# A minibinder against an IrrE N-terminal-like domain

A tyrosine on one strand of the target offered a binding partner both an aromatic ring and a backbone open to hydrogen bonding. It belonged to an IrrE N-terminal-like domain-containing protein from Eubacteriales, and the partner was a 63-residue minibinder.

Target sequence: MFDLSQFYSYCQKNAVDVIPYIDMPSAGATIRDGEDLAIFLDIRAITTLRQLKGICLHELGHAATGALHKVSSPYETVGRSEYRANRWAAQQYLTVEAFYEAFDAGCRDPWELAEYFDLPEQDIKNALSYWTERRGIEFGLG

Starting binder: QSRLRKKYGGATTVEELKKLKLNYDEFEYVSAYPKPEPDESGEQLTAEDVLAILLELFKEAKQ

Predicted complex (target, then binder):
Amino acid sequence: MFDLSQFYSYCQKNAVDVIPYIDMPSAGATIRDGEDLAIFLDIRAITTLRQLKGICLHELGHAATGALHKVSSPYETVGRSEYRANRWAAQQYLTVEAFYEAFDAGCRDPWELAEYFDLPEQDIKNALSYWTERRGIEFGLG
Amino acid sequence: QSRLRKKYGGATTVEELKKLKLNYDEFEYVSAYPKPEPDESGEQLTAEDVLAILLELFKEAKQ
């Protein structure tokens, strides 16, 4: 299960800077400058620990895969970058096995799974979309 | 210590952060996460709370 200690450990091991910021155009941003990587987090845009974890996991996916894009990139390029980051997060932390463990715990609907994983519902939906739509997994349907 | 941390890091208070700007156009590669809707699912954190969590989590990186 993803938590902030794993976020810290990854960033330390892989030389990813984490820089608190404020009043950014977005709530989080992964930026590469040459060989340097940094994740910027808008401390005003984050109001719960669950939101912080969700943003950290998402940005970690971009940092880990290099799924980044130029500011002027077309929507198709942005979509491929988001897919790669979401795939990484699902493969690392929101696995098929993790979902079946949540089902065994009685969590089935996206809002219940969000509570089980302690992650925003949208992050759960993104992971479910990857497994069902890209990998053909049929959770609980047989 | 990276160039990004030297240029943009080191702030430890919200007032210090308010003096800085991040211009995405200066960077060749950016990924951005939209600002979320309000979240009612737990203890509400101030910007100072979030800053303190991050500073404590990464305290070894600051030393």

All structures and outcomes here were computed, and none was tested by experiment. Each round made replacements in the parent, the best design up to that point.

## 1. Y8I and A32Y

According to the structural model, Y8I with A32Y decreased binding. In the binder's first helix, Ile8 kept target Tyr21 but exchanged Phe40 for Ile19. On the binder's strand, Tyr32 rested against target Ser26, which alanine had only grazed. The lost aromatic contact may have mattered, or the new ring may have been too bulky. The parent stood.

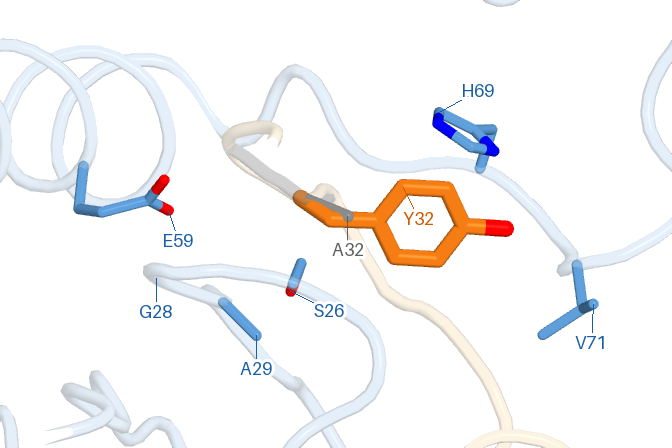
A32Y, with the old side chain gray, the new one orange and target residues blue, including Ser26, Gly28 and Glu59. Throughout, dashed lines are the polar contacts of just the one model drawn; the description keeps to bonds found in a majority of the models.

## 2. R5M and L22P

The main point about R5M with L22P was that it left the predicted interaction about the same. Binder Met5 traded a salt bridge to target Asp17 for packing against Asp17 and Ile19. Binder Pro22 kept target Tyr21 but released Met24, Ile31 and Phe40. New packing may have offset these losses, and the parent was retained.

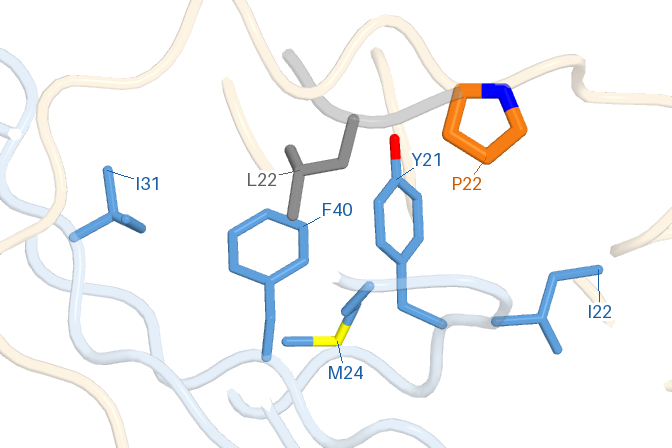
L22P beside target Tyr21, Met24, Ile31 and Phe40.

## 3. E28D and A32T

The E28D and A32T form was predicted to grip the target more tightly. Binder Glu28 had made little contact, whereas Asp28 formed backbone hydrogen bonds with target Arg32, Asp33 and Lys70 and bonded to the backbone of Gly34, despite the like charge of Asp33. Binder Thr32, a branched residue suited to strands, met target Ser26. Together they probably seated the strand better, and both were carried forward.

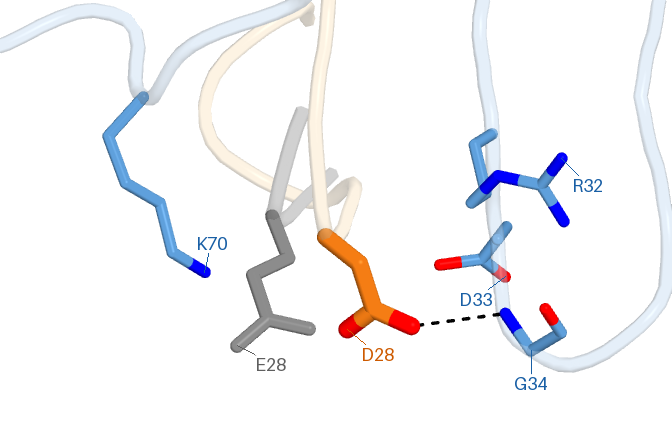
E28D beside target Arg32, Asp33, Gly34 and Lys70.

## 4. L17I and Y24V

Binding was modelled for L17I with Y24V, a pair that hurt it. Binder Ile17 shifted from target Ile43 to Pro20. Binder Tyr24 had covered target Pro25, Ala29 and Ile31 and hydrogen-bonded to Ser26, while valine touched only Val71. Uncovering that patch was the likelier cost. Neither replacement was kept.

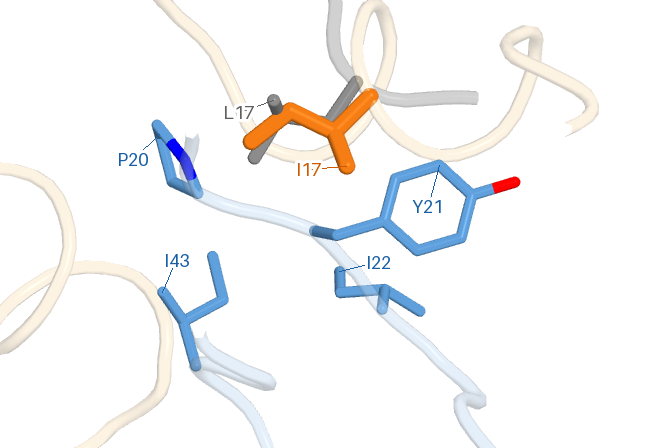
L17I among target Pro20, Tyr21, Ile22 and Ile43.

## 5. F27W and K35S

Given F27W and K35S, predicted binding dropped sharply. Binder Trp27 held target Ile31 and exchanged Asp33 for Phe40. Binder Lys35 had lain along target Ser26, Ala27 and Ala45, forming a salt bridge with Asp42 and a hydrogen bond to the Met24 backbone. Serine was too short for these contacts, which plausibly explained the fall. The parent remained.

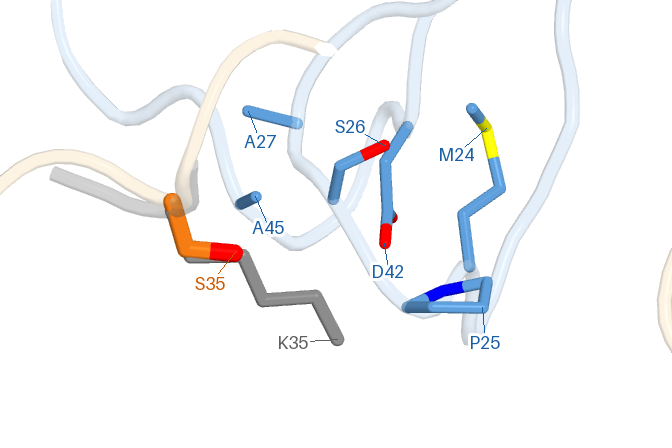
K35S near target Met24, Ser26, Asp42 and Ala45.

## 6. L17M and L22W

Incorporating L17M and L22W greatly reduced the computed affinity. Both binder positions kept their partners, with Met17 adding target Pro20 and Trp22 adding target Pro25. Elsewhere, binder Arg3 and Leu4 lost target Asp36. The large indole may have displaced its neighbours, though the contacts hardly explained so large a loss. The pair was discarded.

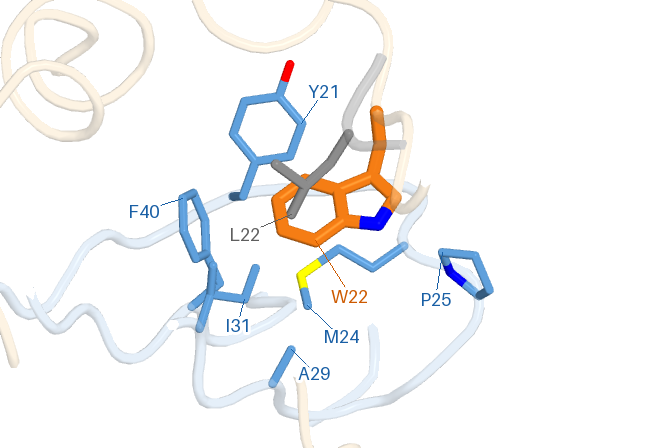
L22W against target Tyr21, Met24, Pro25, Ile31 and Phe40.

## 7. L20K and A47L

In the model, L20K with A47L decreased binding. Binder Lys20 leaned on target Tyr21, where leucine had made a backbone hydrogen bond. In the binder's second helix, Leu47 added target Ile22 to Ile43 and Arg44. Binder Asp28 lost backbone bonds, hinting at a wider shift, and the parent stood.

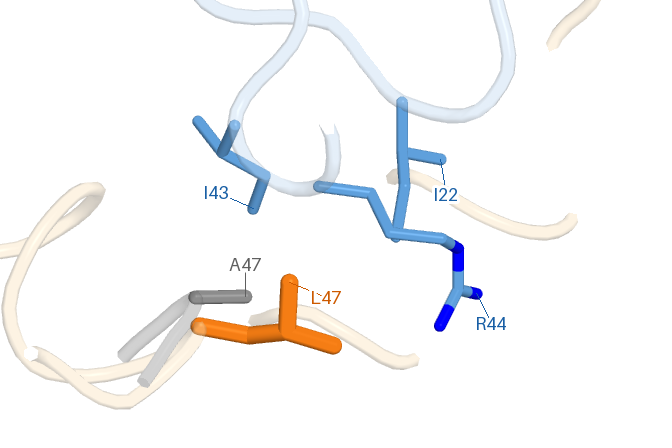
A47L beside target Ile22, Ile43 and Arg44.

## 8. Q44M and A61V

The notable thing about Q44M with A61V was that it greatly weakened the predicted interaction. In a binder loop, Met44 gained contact with target Thr47, but near the binder's end Val61 lost alanine's contact with target Tyr8. Valine's poor fit to helices may have contributed. Neither was adopted.

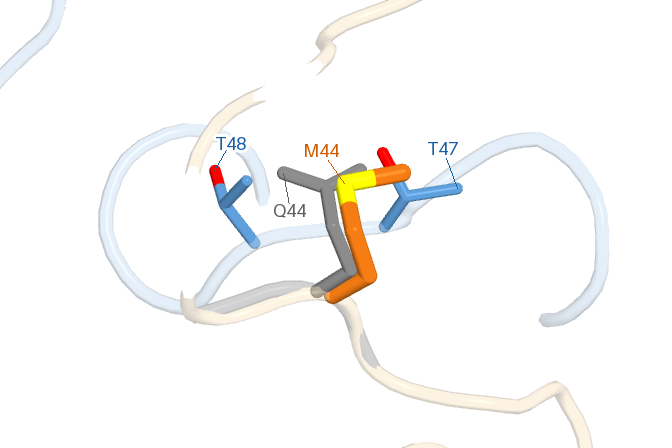
Q44M beside target Thr47 and Thr48.

## 9. Y24F and F58L

The Y24F and F58L form was expected to hold the target less tightly. Binder Phe24 preserved the ring's packing but lacked the hydroxyl that had bonded to target Ser26. Binder Leu58 kept target Tyr8 and lost Val18 and Pro20. Either loss could have counted, and the parent was unchanged.

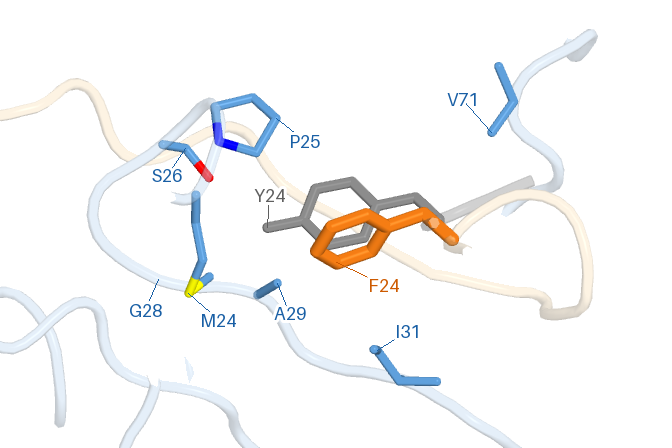
Y24F near target Pro25, Ser26, Ala29 and Ile31.

## 10. A47L and L57V

Binding was computed for A47L with L57V, which hurt it severely. Binder Leu47 again reached target Ile22, while binder Val57 moved from target Leu4 to Tyr8. Binder Asp28 lost its backbone pairing with target Arg32, suggesting that changes in the helix disturbed the strand. Both were set aside.

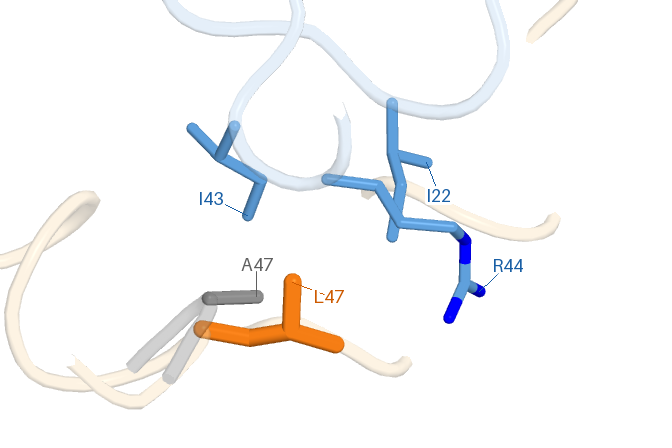
A47L facing target Ile22, Ile43 and Arg44.

## 11. S31G and L54I

With S31G and L54I, modelled binding stayed about level. Binder Gly31 gave up serine's hydrogen bonds to target His62 and Glu82 but retained its backbone pairing with Thr30. Binder Ile54 covered target Pro20 and Leu41 as leucine had. At binder position 31, the backbone apparently mattered more than the hydroxyl. The parent was retained.

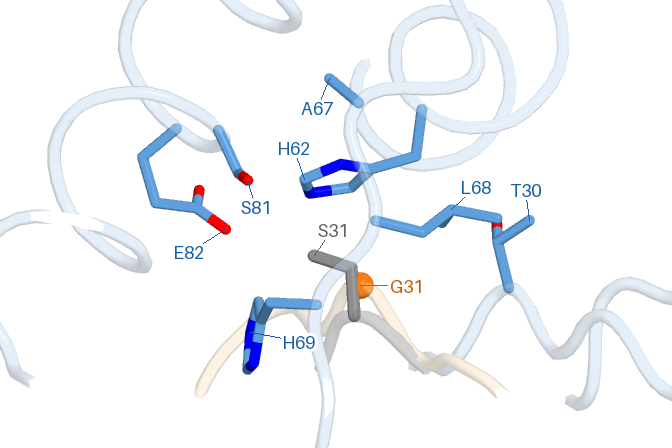
S31G near target Thr30, His62 and Glu82.

## 12. L4A and A47L

Introducing L4A and A47L reduced the predicted affinity. Binder Leu4 had rested on target Asp33, Asp36 and Ala38, whereas alanine met only Phe40, and neighbouring binder Arg3 lost its bond to target Asp36. Binder Leu47 behaved as before. The first helix may have loosened, and the pair was dropped.

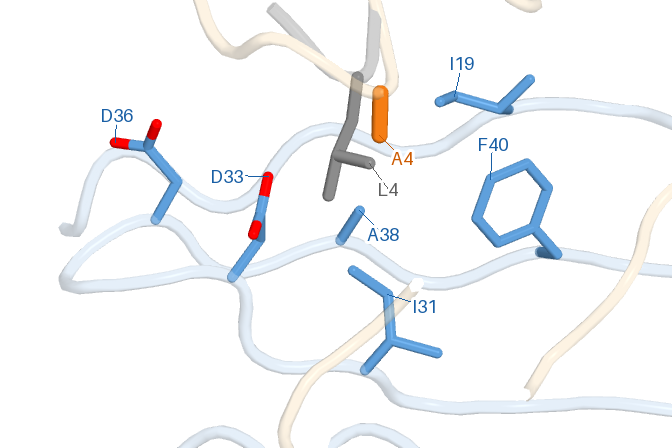
L4A near target Asp33, Asp36, Ala38 and Phe40.

## 13. A47L and A61S

According to the model, A47L with A61S decreased binding. Binder Ser61 added hydrogen bonds to target Tyr8 and Gln12, and binder Leu47 again added target Ile22. Leu47 had now accompanied losses with several different partners, implying that its bulk was unwelcome, although it was never tried alone. The parent remained.

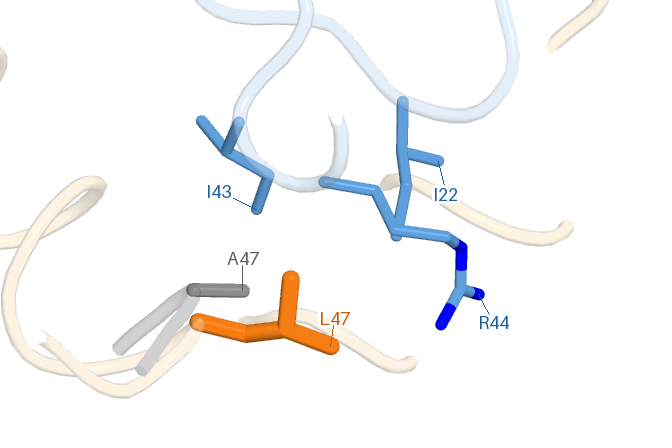
A47L with target Ile22, Ile43 and Arg44.

## 14. T32A and L55Q

The essential point about T32A with L55Q was that it markedly weakened the computed interaction. Binder Ala32 withdrew from close contact with target Ser26. Binder position 55 made no lasting target contact with either side chain, so any effect of glutamine was presumably indirect, perhaps through the binder's fold. Neither was kept.

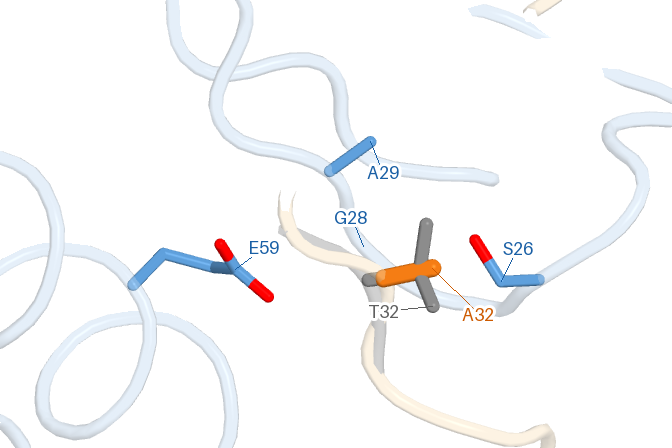
T32A near target Ser26, Gly28, Ala29 and Glu59.

## 15. R5D and T32A

The R5D and T32A form gripped the target less tightly in the prediction. Binder Asp5 put a negative charge beside target Asp17, where arginine had been complementary, and binder Ala32 again loosened the contact with target Ser26. Repulsion and lost packing were both credible causes. The parent stood.

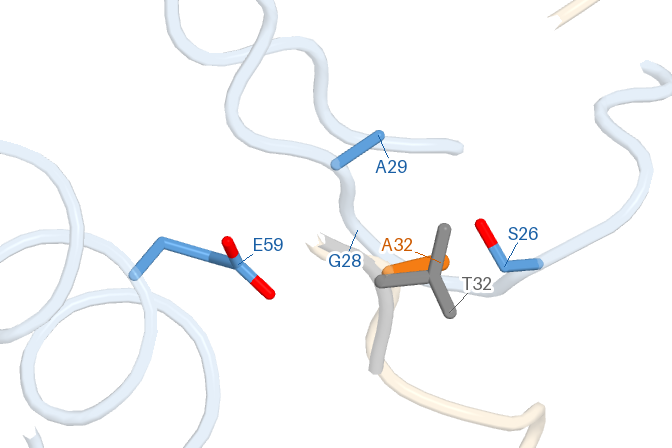
T32A beside target Ser26, Gly28, Ala29 and Glu59.

## 16. G42Q and F58Q

Binding was modelled for G42Q with F58Q, a pair that helped it. Binder Gln42 lay against target Thr48, which glycine had scarcely reached, while binder Asp39 let go of it. Binder Gln58 kept target Tyr8 but left Val18 and Pro20. Binder Leu54 gained a backbone hydrogen bond to target Tyr8, and binder Leu45 reached target Leu49. The loop and second helix may have settled more favourably, and both replacements were carried forward.

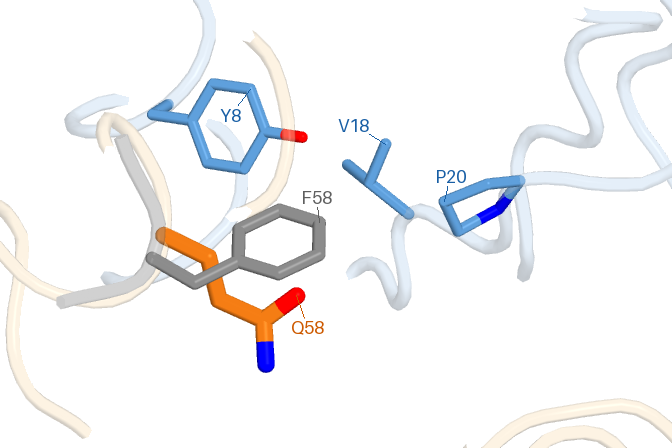
F58Q beside target Tyr8, Val18 and Pro20.

## 17. V14I and Y24F

Given V14I and Y24F, predicted binding fell steeply. Binder position 14 stayed at the fringe of target Ile22 and Ile43, while binder Phe24 again lacked the hydrogen bond to target Ser26. Every replacement of binder Tyr24 had removed that bond and accompanied a loss, suggesting that the hydroxyl mattered. The pair was not adopted.

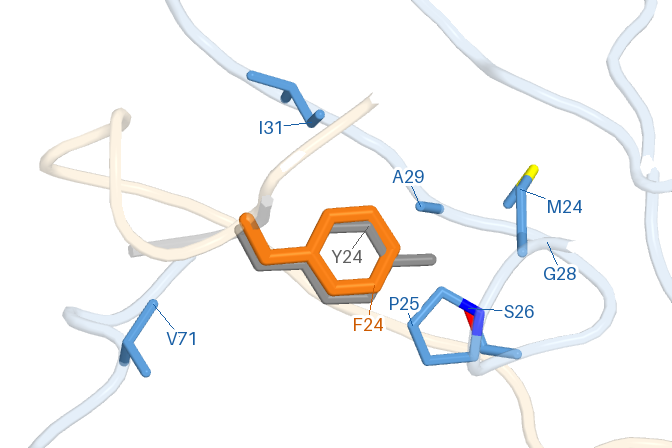
Y24F beside target Pro25, Ser26, Ala29 and Ile31.

## What the target wanted

The best design came from round 16. It carried E28D, A32T, G42Q and F58Q and was predicted to bind far better than the start, with a confidently modelled interface.

Final binder: QSRLRKKYGGATTVEELKKLKLNYDEFDYVSTYPKPEPDESQEQLTAEDVLAILLELQKEAKQ

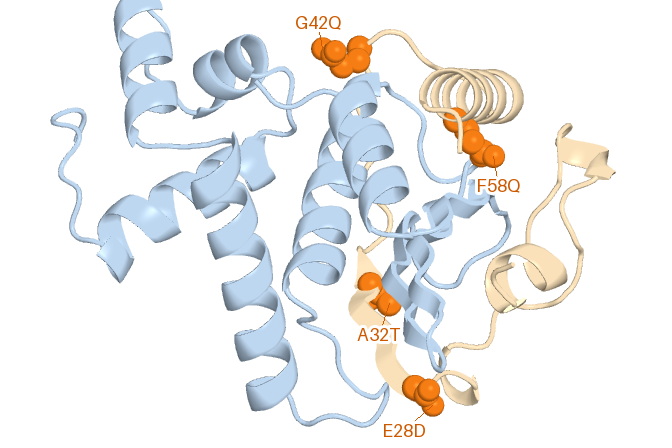
The final complex, with the target pale blue, the binder pale orange and side chains that differ from the start as orange spheres.

The predictions favoured a binder strand paired through its backbone with the target from Ala27 to Arg32, carrying aspartate at binder position 28 together with threonine at 32. On either side of it they favoured binder Tyr24, with both ring and hydroxyl, and binder Lys35, long and positive enough to engage target Asp42.

Further out, the favoured binder kept Leu4 near target Asp36, Arg5 near target Asp17, and Tyr8, Leu17 and Leu22 around target Tyr21. It paired glutamines at 42 and 58, and kept small residues at 47 and 61 and leucines at 55 and 57. Binder positions 31 and 54 appeared more tolerant.

The predictions argued against added bulk at binder positions 22 and 47, a negative charge at 5, valine at 57 or 61, and trimming Tyr24 or Lys35. Because replacements came in pairs, each of these preferences remained an inference.